Nanobody mutations against a polymerase beta nucleotidyltransferase domain

A site that mixes aromatic and aliphatic side chains with charged ones poses a chemical problem: a binder must cover the nonpolar surface without burying charges unpaired. The site studied here, on a polymerase beta nucleotidyltransferase domain-containing protein, was of this kind. All structures and binding effects were model predictions, and experiments might show otherwise.

Target sequence: MLKGKSKIEEKITIATDYLKSLGCKEIILFGSLAIGDADEFSDIDLAVSGISPRTYFKTVTEISSKVGCKVDLITMDYISENFREKIRKEGRTLYAK

Starting nanobody sequence: QVQLQESGGGLVQAGGSLRLSCAASGNTLSGLPVGWYRQAPGKEREFVAGILGSELTYADSVKGRFTISRDNAKNTVYLQMNSLKPEDTAVYYCAAFDFTRVPSYWGQGTQVTVSS

Here is the predicted structure of the unmutated complex.
Amino acid sequence: MLKGKSKIEEKITIATDYLKSLGCKEIILFGSLAIGDADEFSDIDLAVSGISPRTYFKTVTEISSKVGCKVDLITMDYISENFREKIRKEGRTLYAK
Amino acid sequence: QVQLQESGGGLVQAGGSLRLSCAASGNTLSGLPVGWYRQAPGKEREFVAGILGSELTYADSVKGRFTISRDNAKNTVYLQMNSLKPEDTAVYYCAAFDFTRVPSYWGQGTQVTVSS
Repeated sequence: MLKGKSKIEEKITIATDYLKSLGCKEIILFGSLAIGDADEFSDIDLAVSGISPRTYFKTVTEISSKVGCKVDLITMDYISENFREKIRKEGRTLYAK
Repeated sequence: QVQLQESGGGLVQAGGSLRLSCAASGNTLSGLPVGWYRQAPGKEREFVAGILGSELTYADSVKGRFTISRDNAKNTVYLQMNSLKPEDTAVYYCAAFDFTRVPSYWGQGTQVTVSS
């Protein structure tokens, strides 16, 4: 954990609010943070739906700076149904319209 | 593991053209989101053009002048840059993104300089 669990949850909230401001329809936390296996070097892994390709490409390189830690961002709009279901099954929904 | 190498940069006069290449080795780019980005001195890196699924997308500043394309046989993505302007001067980077892998893959960059 980077200085504890509450600090990483603050970063997740910052990321979620930012992604909501871009018009995302769904935001899912996945990876080690979603299953409670995070450490101080864990990335924030987020999957989103409902953003345009252009917004995705701009956001994927800006979001870590906006949040203040490493964020890996995946769009669910252009992946296989199997991968979408895996993300939804293993992840934690942070936001859904 | 994917390694990306950009090439094709150089010095060109305004109004001219260049074609940048992003060659991949170690694994295929097929099916991956691939984007071109650029960074001018003293500025933040900005998005230029990308392929996401079958969608091609461009930053407003380059739309109509730049074209992104993919050649799967050569495992290479291209950026055709026409009607170049001095404000296009930057180091151009390609990047590939894969949710099954961490981290994303970036090239070393290629310099493009457009003289007036």

Residues are numbered sequentially along each chain, not by an antibody scheme. At the start, binder P33, Y37, F47, L52, T57 and F97 surrounded target F57 on a helix, and binder D60 formed a salt bridge with target R54. The binder's CDR3 loop reached a second patch around target I74, I79 and F83. Each variant was made from the running best and compared with it, and all mutations were in the binder.

G35I replaced a CDR1 glycine that only grazed target F57. The mutation was predicted to be affinity-reducing and was dropped. The isoleucine rested against F57, but binder Y37 lost both its contact with that ring and its hydrogen bond to the F57 backbone. The added bulk probably disturbed an already close fit.

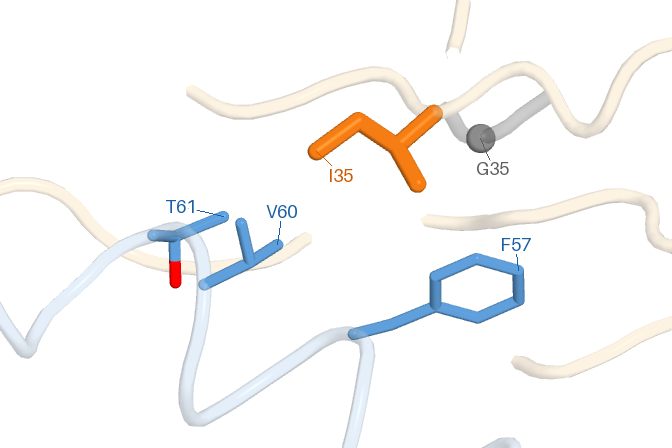
G35I beside target F57, V60 and T61, with the old side chain gray, the new one orange and target residues blue. Only one of the repeated predictions is pictured each time, with dashes for its possible hydrogen bonds; the description keeps to bonds found in a majority of the models.

L52I/F99L changed a CDR2 leucine lying against target P53, F57, T75 and Y78, and a CDR3 phenylalanine against target I74, I79 and F83. The computed outcome was improved binding, and this became the running best. Binder I52 gave up T75, while L99 kept I74 and I79 and reached T75 and Y78, leaving F83 to binder T100. The new shapes may have fitted this nonpolar patch better, although neither mutation was isolated.

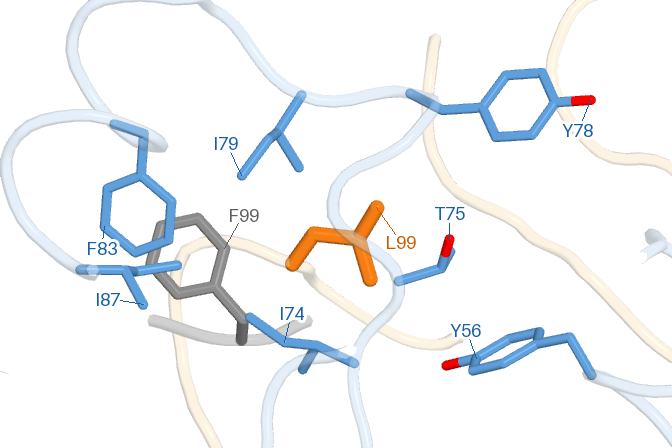
F99L among target Y56, I74, T75, Y78, I79, F83 and I87.

T28S/L32F/T57A altered two CDR1 residues without lasting target contacts and a CDR2 threonine touching target P53, R54 and F57. It rendered the binder more potent in the prediction, and all three mutations were carried forward. Binder A57 retained P53 and R54 but not F57, binder E55 gained contact with target Y78, and S28 and F32 stayed off the interface. A smaller residue may have let CDR2 settle, but an indirect CDR1 effect was also possible.

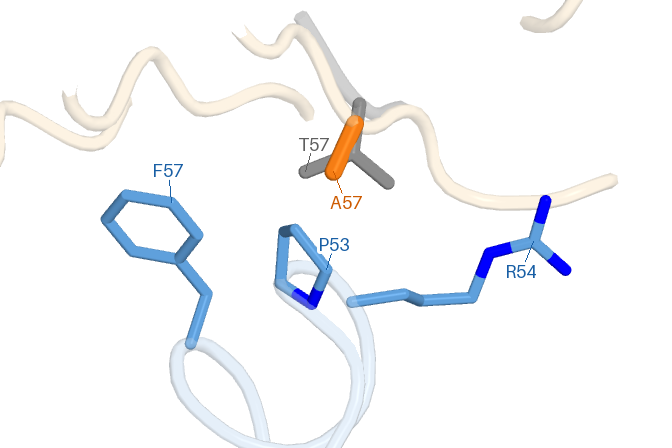
T57A with target P53, R54 and F57.

T100P replaced the CDR3 threonine resting on target F83. The variant showed a predicted loss in affinity and was discarded. Proline still met F83, but neighboring L99 withdrew from target T75 and Y78. Proline restricts the backbone and lacks an amide hydrogen, which may have disfavored this arrangement of the loop.

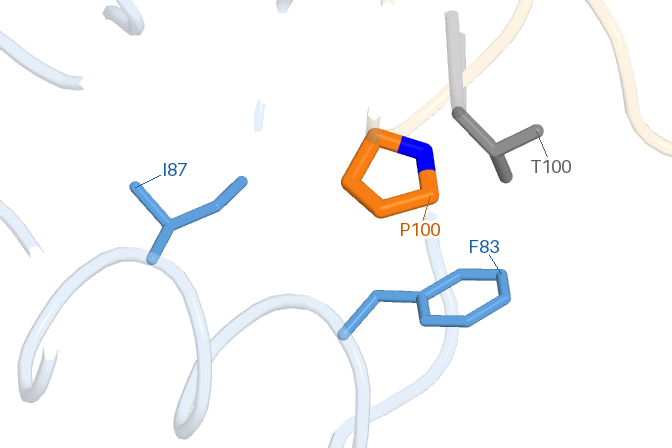
T100P near target F83 and I87.

G31N/L56T/T100P combined the same substitution beside target F83 with changes at two positions that had no persistent contacts. Modelled affinity fell, and the running best stood. Binder P100 only brushed target F30 and I74, and L99 again left T75 and Y78. The proline alone could account for a decline, so little was learned about the other mutations.

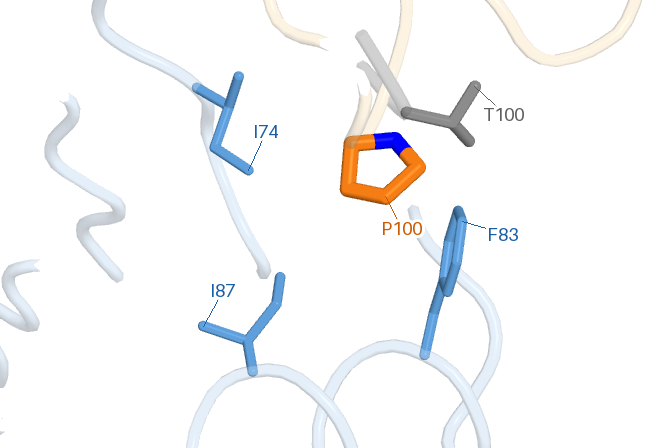
T100P with target I74, F83 and I87.

V34G/L99T changed a valine marginally touching target F57 and the leucine lying against target T75, Y78 and I79. The pair was predicted to reduce affinity and was not kept. Binder T99 made only glancing contact with target I74 and F83. The shorter, more polar side chain probably covered this patch poorly, although glycine at 34 could also have loosened CDR1.

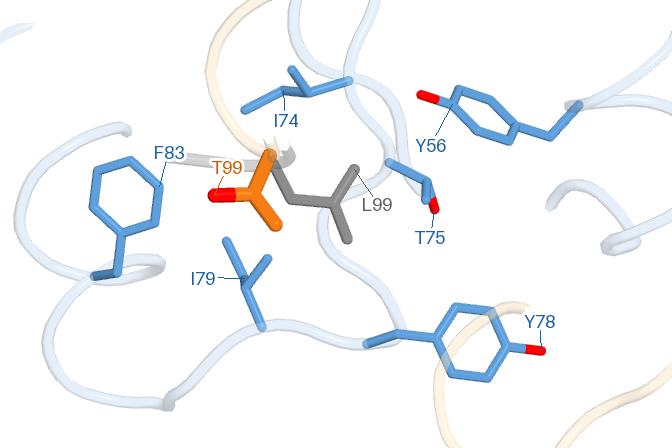
L99T among target Y56, I74, T75, Y78, I79 and F83.

P103K replaced a CDR3 proline that had no sustained contact with the target. The predicted result was better binding, and the variant became the running best. The lysine also stayed clear of the target, but binder V102 gained target F30 and I74, while L99 released T75 and Y78 and T100 eased away from F83. Removing the proline probably let the loop reposition. Evidently, L99 could leave T75 and Y78 without a net penalty.

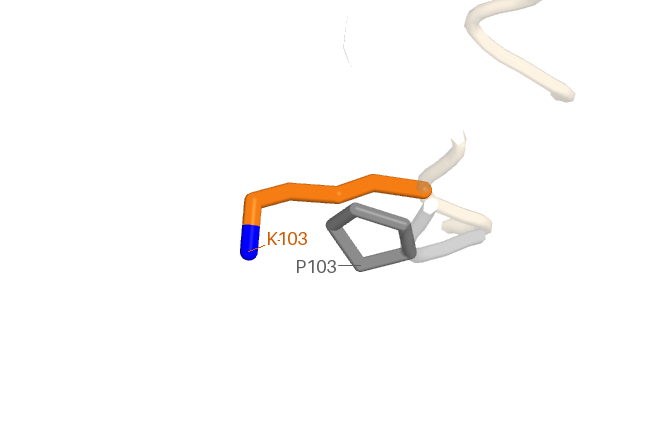
P103K, with no target residue close enough to be drawn.

T100P was then made in this background, where the threonine only skimmed target F83. It left the binder about equally potent in the model and was not adopted. Proline sat more firmly against F83, while binder P33 lost contact with target Y56. The earlier cost of this mutation apparently depended on the rest of the loop, which now lacked P103.

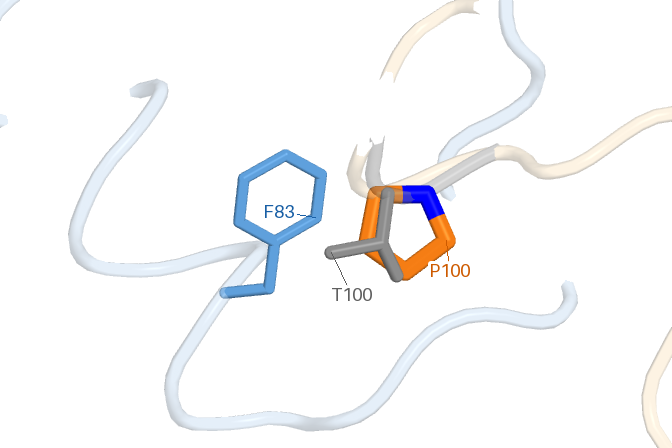
T100P beside target F83.

P33Y replaced the CDR1 proline nestled against target Y56 and F57. This variant gave a large predicted loss in affinity and was rejected. The tyrosine kept both neighbors, reached target T75 and formed a hydrogen bond to its backbone, while binder E55 lost target P53. These contacts did not explain so large a drop; crowding or the loss of proline's backbone constraint may have been responsible.

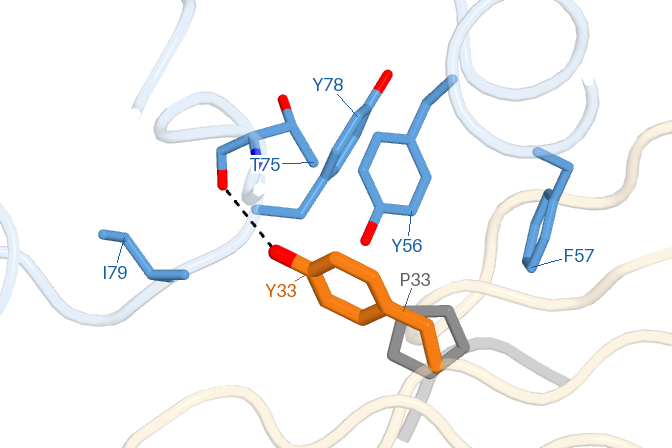
P33Y among target Y56, F57, T75, Y78 and I79.

P33I/I52S/F97I changed three residues that all touched target F57. Binder P33 also met target Y56, I52 met P53, Y56 and Y78, and F97 met V60 and T61. Predicted affinity fell sharply, and the variant was dropped. No reliable binding geometry emerged, so new contacts could not be assigned. Altering several sides of the nonpolar enclosure at once probably undid the fit around F57.

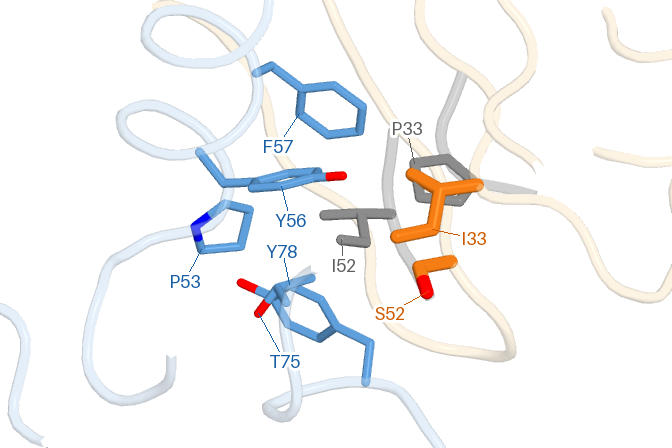
I52S and P33I with target P53, Y56, F57, T75 and Y78.

G53S/T100S altered residues in light contact with target Y78 and F83, respectively. The pair was computed to be roughly affinity-neutral, and the running best was retained. Binder S53 lay against Y78 and binder E55 formed a hydrogen bond to it, while S100 remained marginal. Such polar gains at the rim may have been offset by the cost of displacing water.

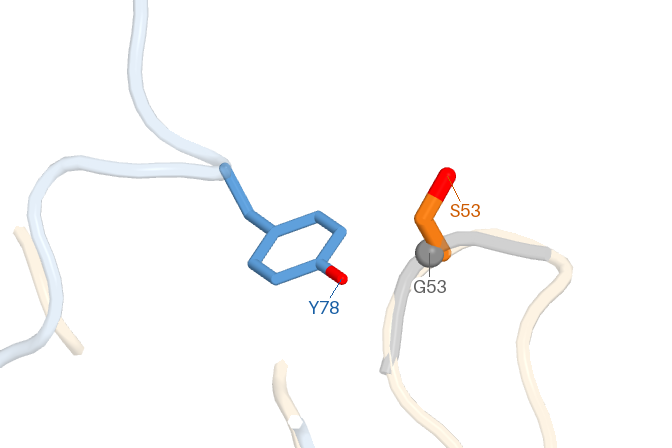
G53S beside target Y78.

F97Y added a hydroxyl to the ring that contacted target F57, V60 and T61. The modelled outcome was little change in binding, and the mutation was not kept. Tyrosine held F57 and V60 but not T61, and binder T100 regained target F83 as P33 lost target Y56. The shared aromatic ring seemed to do the work, with no evident benefit from the hydroxyl.

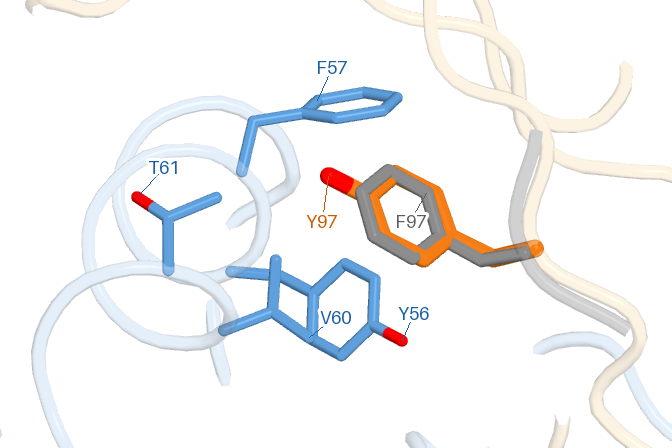
F97Y with target Y56, F57, V60 and T61.

V34L/G50F/T100S enlarged two residues at the fringe of target F57 and trimmed the threonine near target F83. It made the binder far less potent in the prediction and was discarded. The complex could not be modelled with confidence. Because T100S had been tolerated alongside G53S, suspicion fell on the added bulk near F57, particularly a ring in place of glycine, though neither enlargement was tested alone.

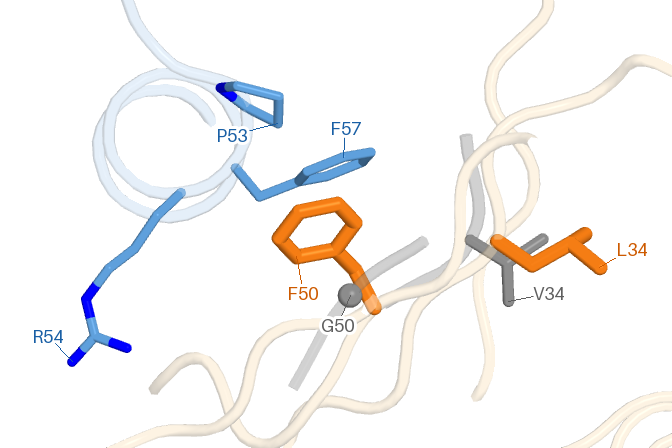
G50F and V34L with target P53, R54 and F57.

I51V/L99W changed an isoleucine that scarcely met target F57 and the leucine against target I74 and I79. The variant showed a computed loss in affinity and was set aside. Tryptophan extended to target Y78 and F83 as well, but binder V102 lost I74. The large ring may have displaced its neighbor, although a contribution from I51V could not be excluded.

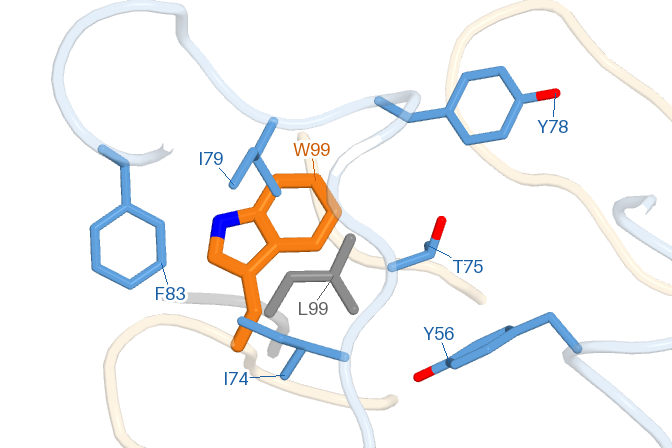
L99W among target Y56, I74, T75, Y78, I79 and F83.

I52M/L99F/T100P changed the isoleucine against target P53, Y56, F57 and Y78, the leucine against I74 and I79, and the threonine near F83. Predicted affinity stayed about where it was, and the running best was unchanged. Binder M52 added target T75 and F99 added Y56 and T75, while P33 lost Y56 and V102 lost I74. Nonpolar contacts appeared to have been traded with no net gain.

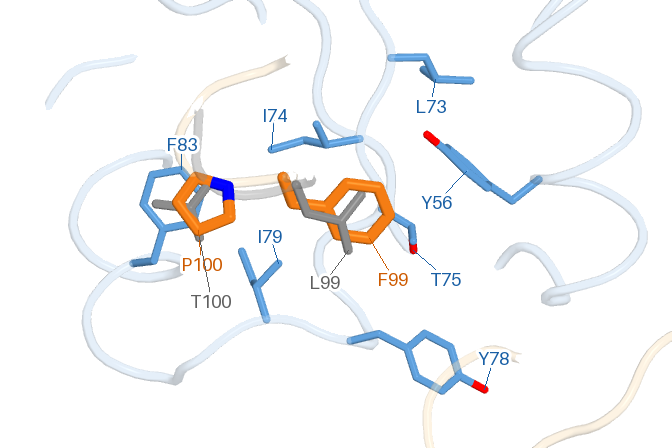
L99F and T100P with target Y56, L73, I74, T75, Y78, I79 and F83.

F97A removed the ring lying against target F57, V60 and T61. It was predicted to be affinity-reducing and was not carried forward. Alanine touched only target I74, and the interface shifted: binder Y37 gained target V60, L99 exchanged I74 for F83, and V102 lost D72. This single mutation suggested that the ring both covered the helix and held CDR3 in position.

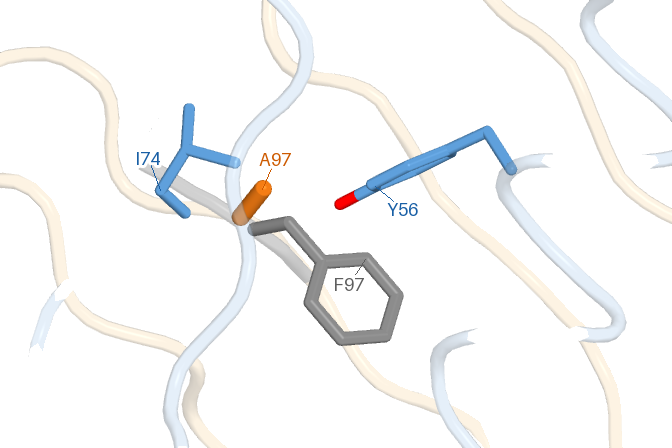
F97A with target Y56 and I74, the old binder laid onto the new pose.

L29I/L56T/T100P changed two leucines without regular target contacts and the threonine at the edge of target F83. Binding was predicted to be essentially unchanged, and the variant was not adopted. Binder P100 rested on F83, P33 lost target Y56, and E55 exchanged its packing against target Y78 for a hydrogen bond. The result resembled T100P alone in this background, suggesting that the two leucine substitutions mattered little.

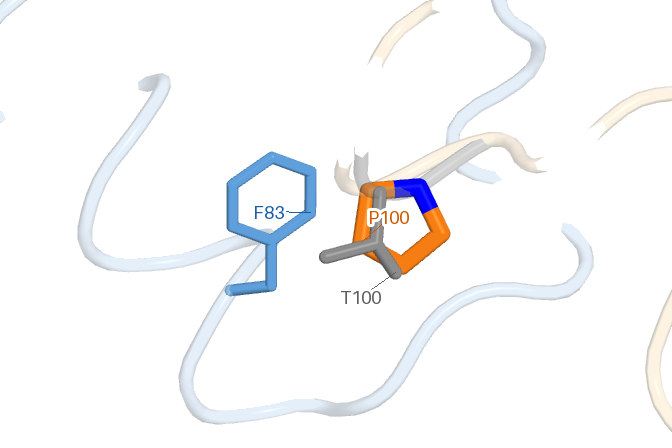
T100P next to target F83.

I52L/F97L/L99N changed the isoleucine against target P53, Y56, F57 and Y78, the phenylalanine against F57, V60 and T61, and the leucine against I74 and I79. It rendered the binder less potent in the model and was rejected. Binder L52 exchanged target Y56 for T75, and L97 exchanged T61 for Y56. N99 kept I74 and I79 and formed a hydrogen bond to Y56. Losing the ring or placing an amide on nonpolar surface may have outweighed that bond, but the effects were not separated.

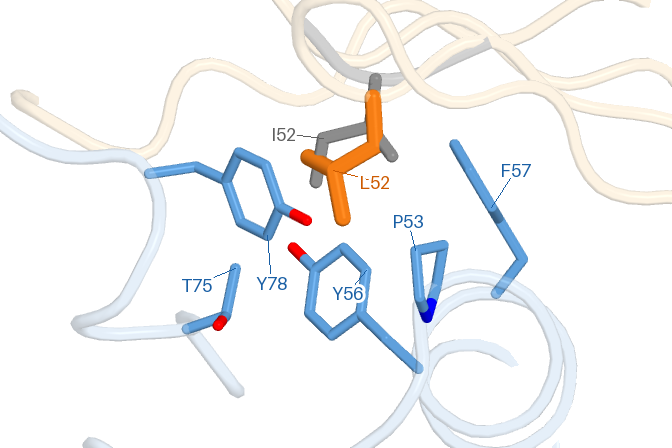
I52L among target P53, Y56, F57, T75 and Y78.

The best design overall carried T28S/L32F/L52I/T57A/F99L/P103K. It was predicted to bind far better than the starting nanobody, with a confidently modelled interface.

Final sequence: QVQLQESGGGLVQAGGSLRLSCAASGNSLSGFPVGWYRQAPGKEREFVAGIIGSELAYADSVKGRFTISRDNAKNTVYLQMNSLKPEDTAVYYCAAFDLTRVKSYWGQGTQVTVSS

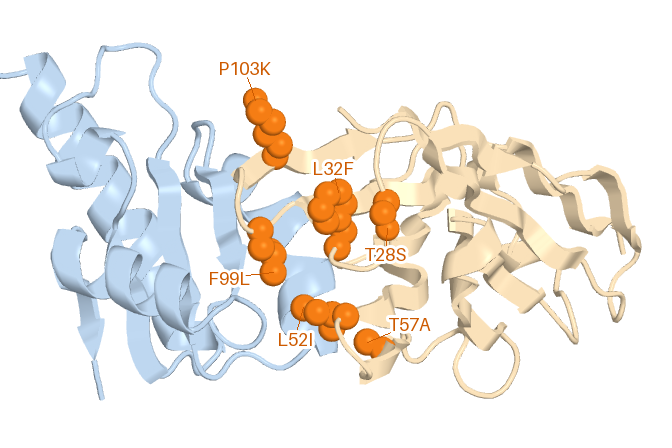
The final complex, with the target pale blue, the binder pale orange and side chains that differ from the start as orange spheres.

Taken together, the predictions favored a close, largely nonpolar enclosure of target F57, formed by binder P33, Y37, F47, I52 and an aromatic residue at 97, either phenylalanine or tyrosine. The hydrogen bond from binder Y37 to the F57 backbone, the salt bridge from binder D60 to target R54 and the contact of binder W106 with target T61 were present in both the starting and final designs, though none of these residues was mutated. Target I74 and I79 were suited by a medium-sized hydrophobic residue at binder 99, supported by V102 in a loop with lysine in place of proline at 103. Alanine at binder 57 was compatible with target P53 and R54.

The predictions disfavored tyrosine at binder 33, isoleucine at 35 and alanine at 97. Less certainly, since these mutations came in combinations, they disfavored added bulk at 34 and 50, serine at 52, and polar or very large residues at 99. Proline at 100 offered no advantage in either background, and no variant was predicted to improve by gaining a hydrogen bond.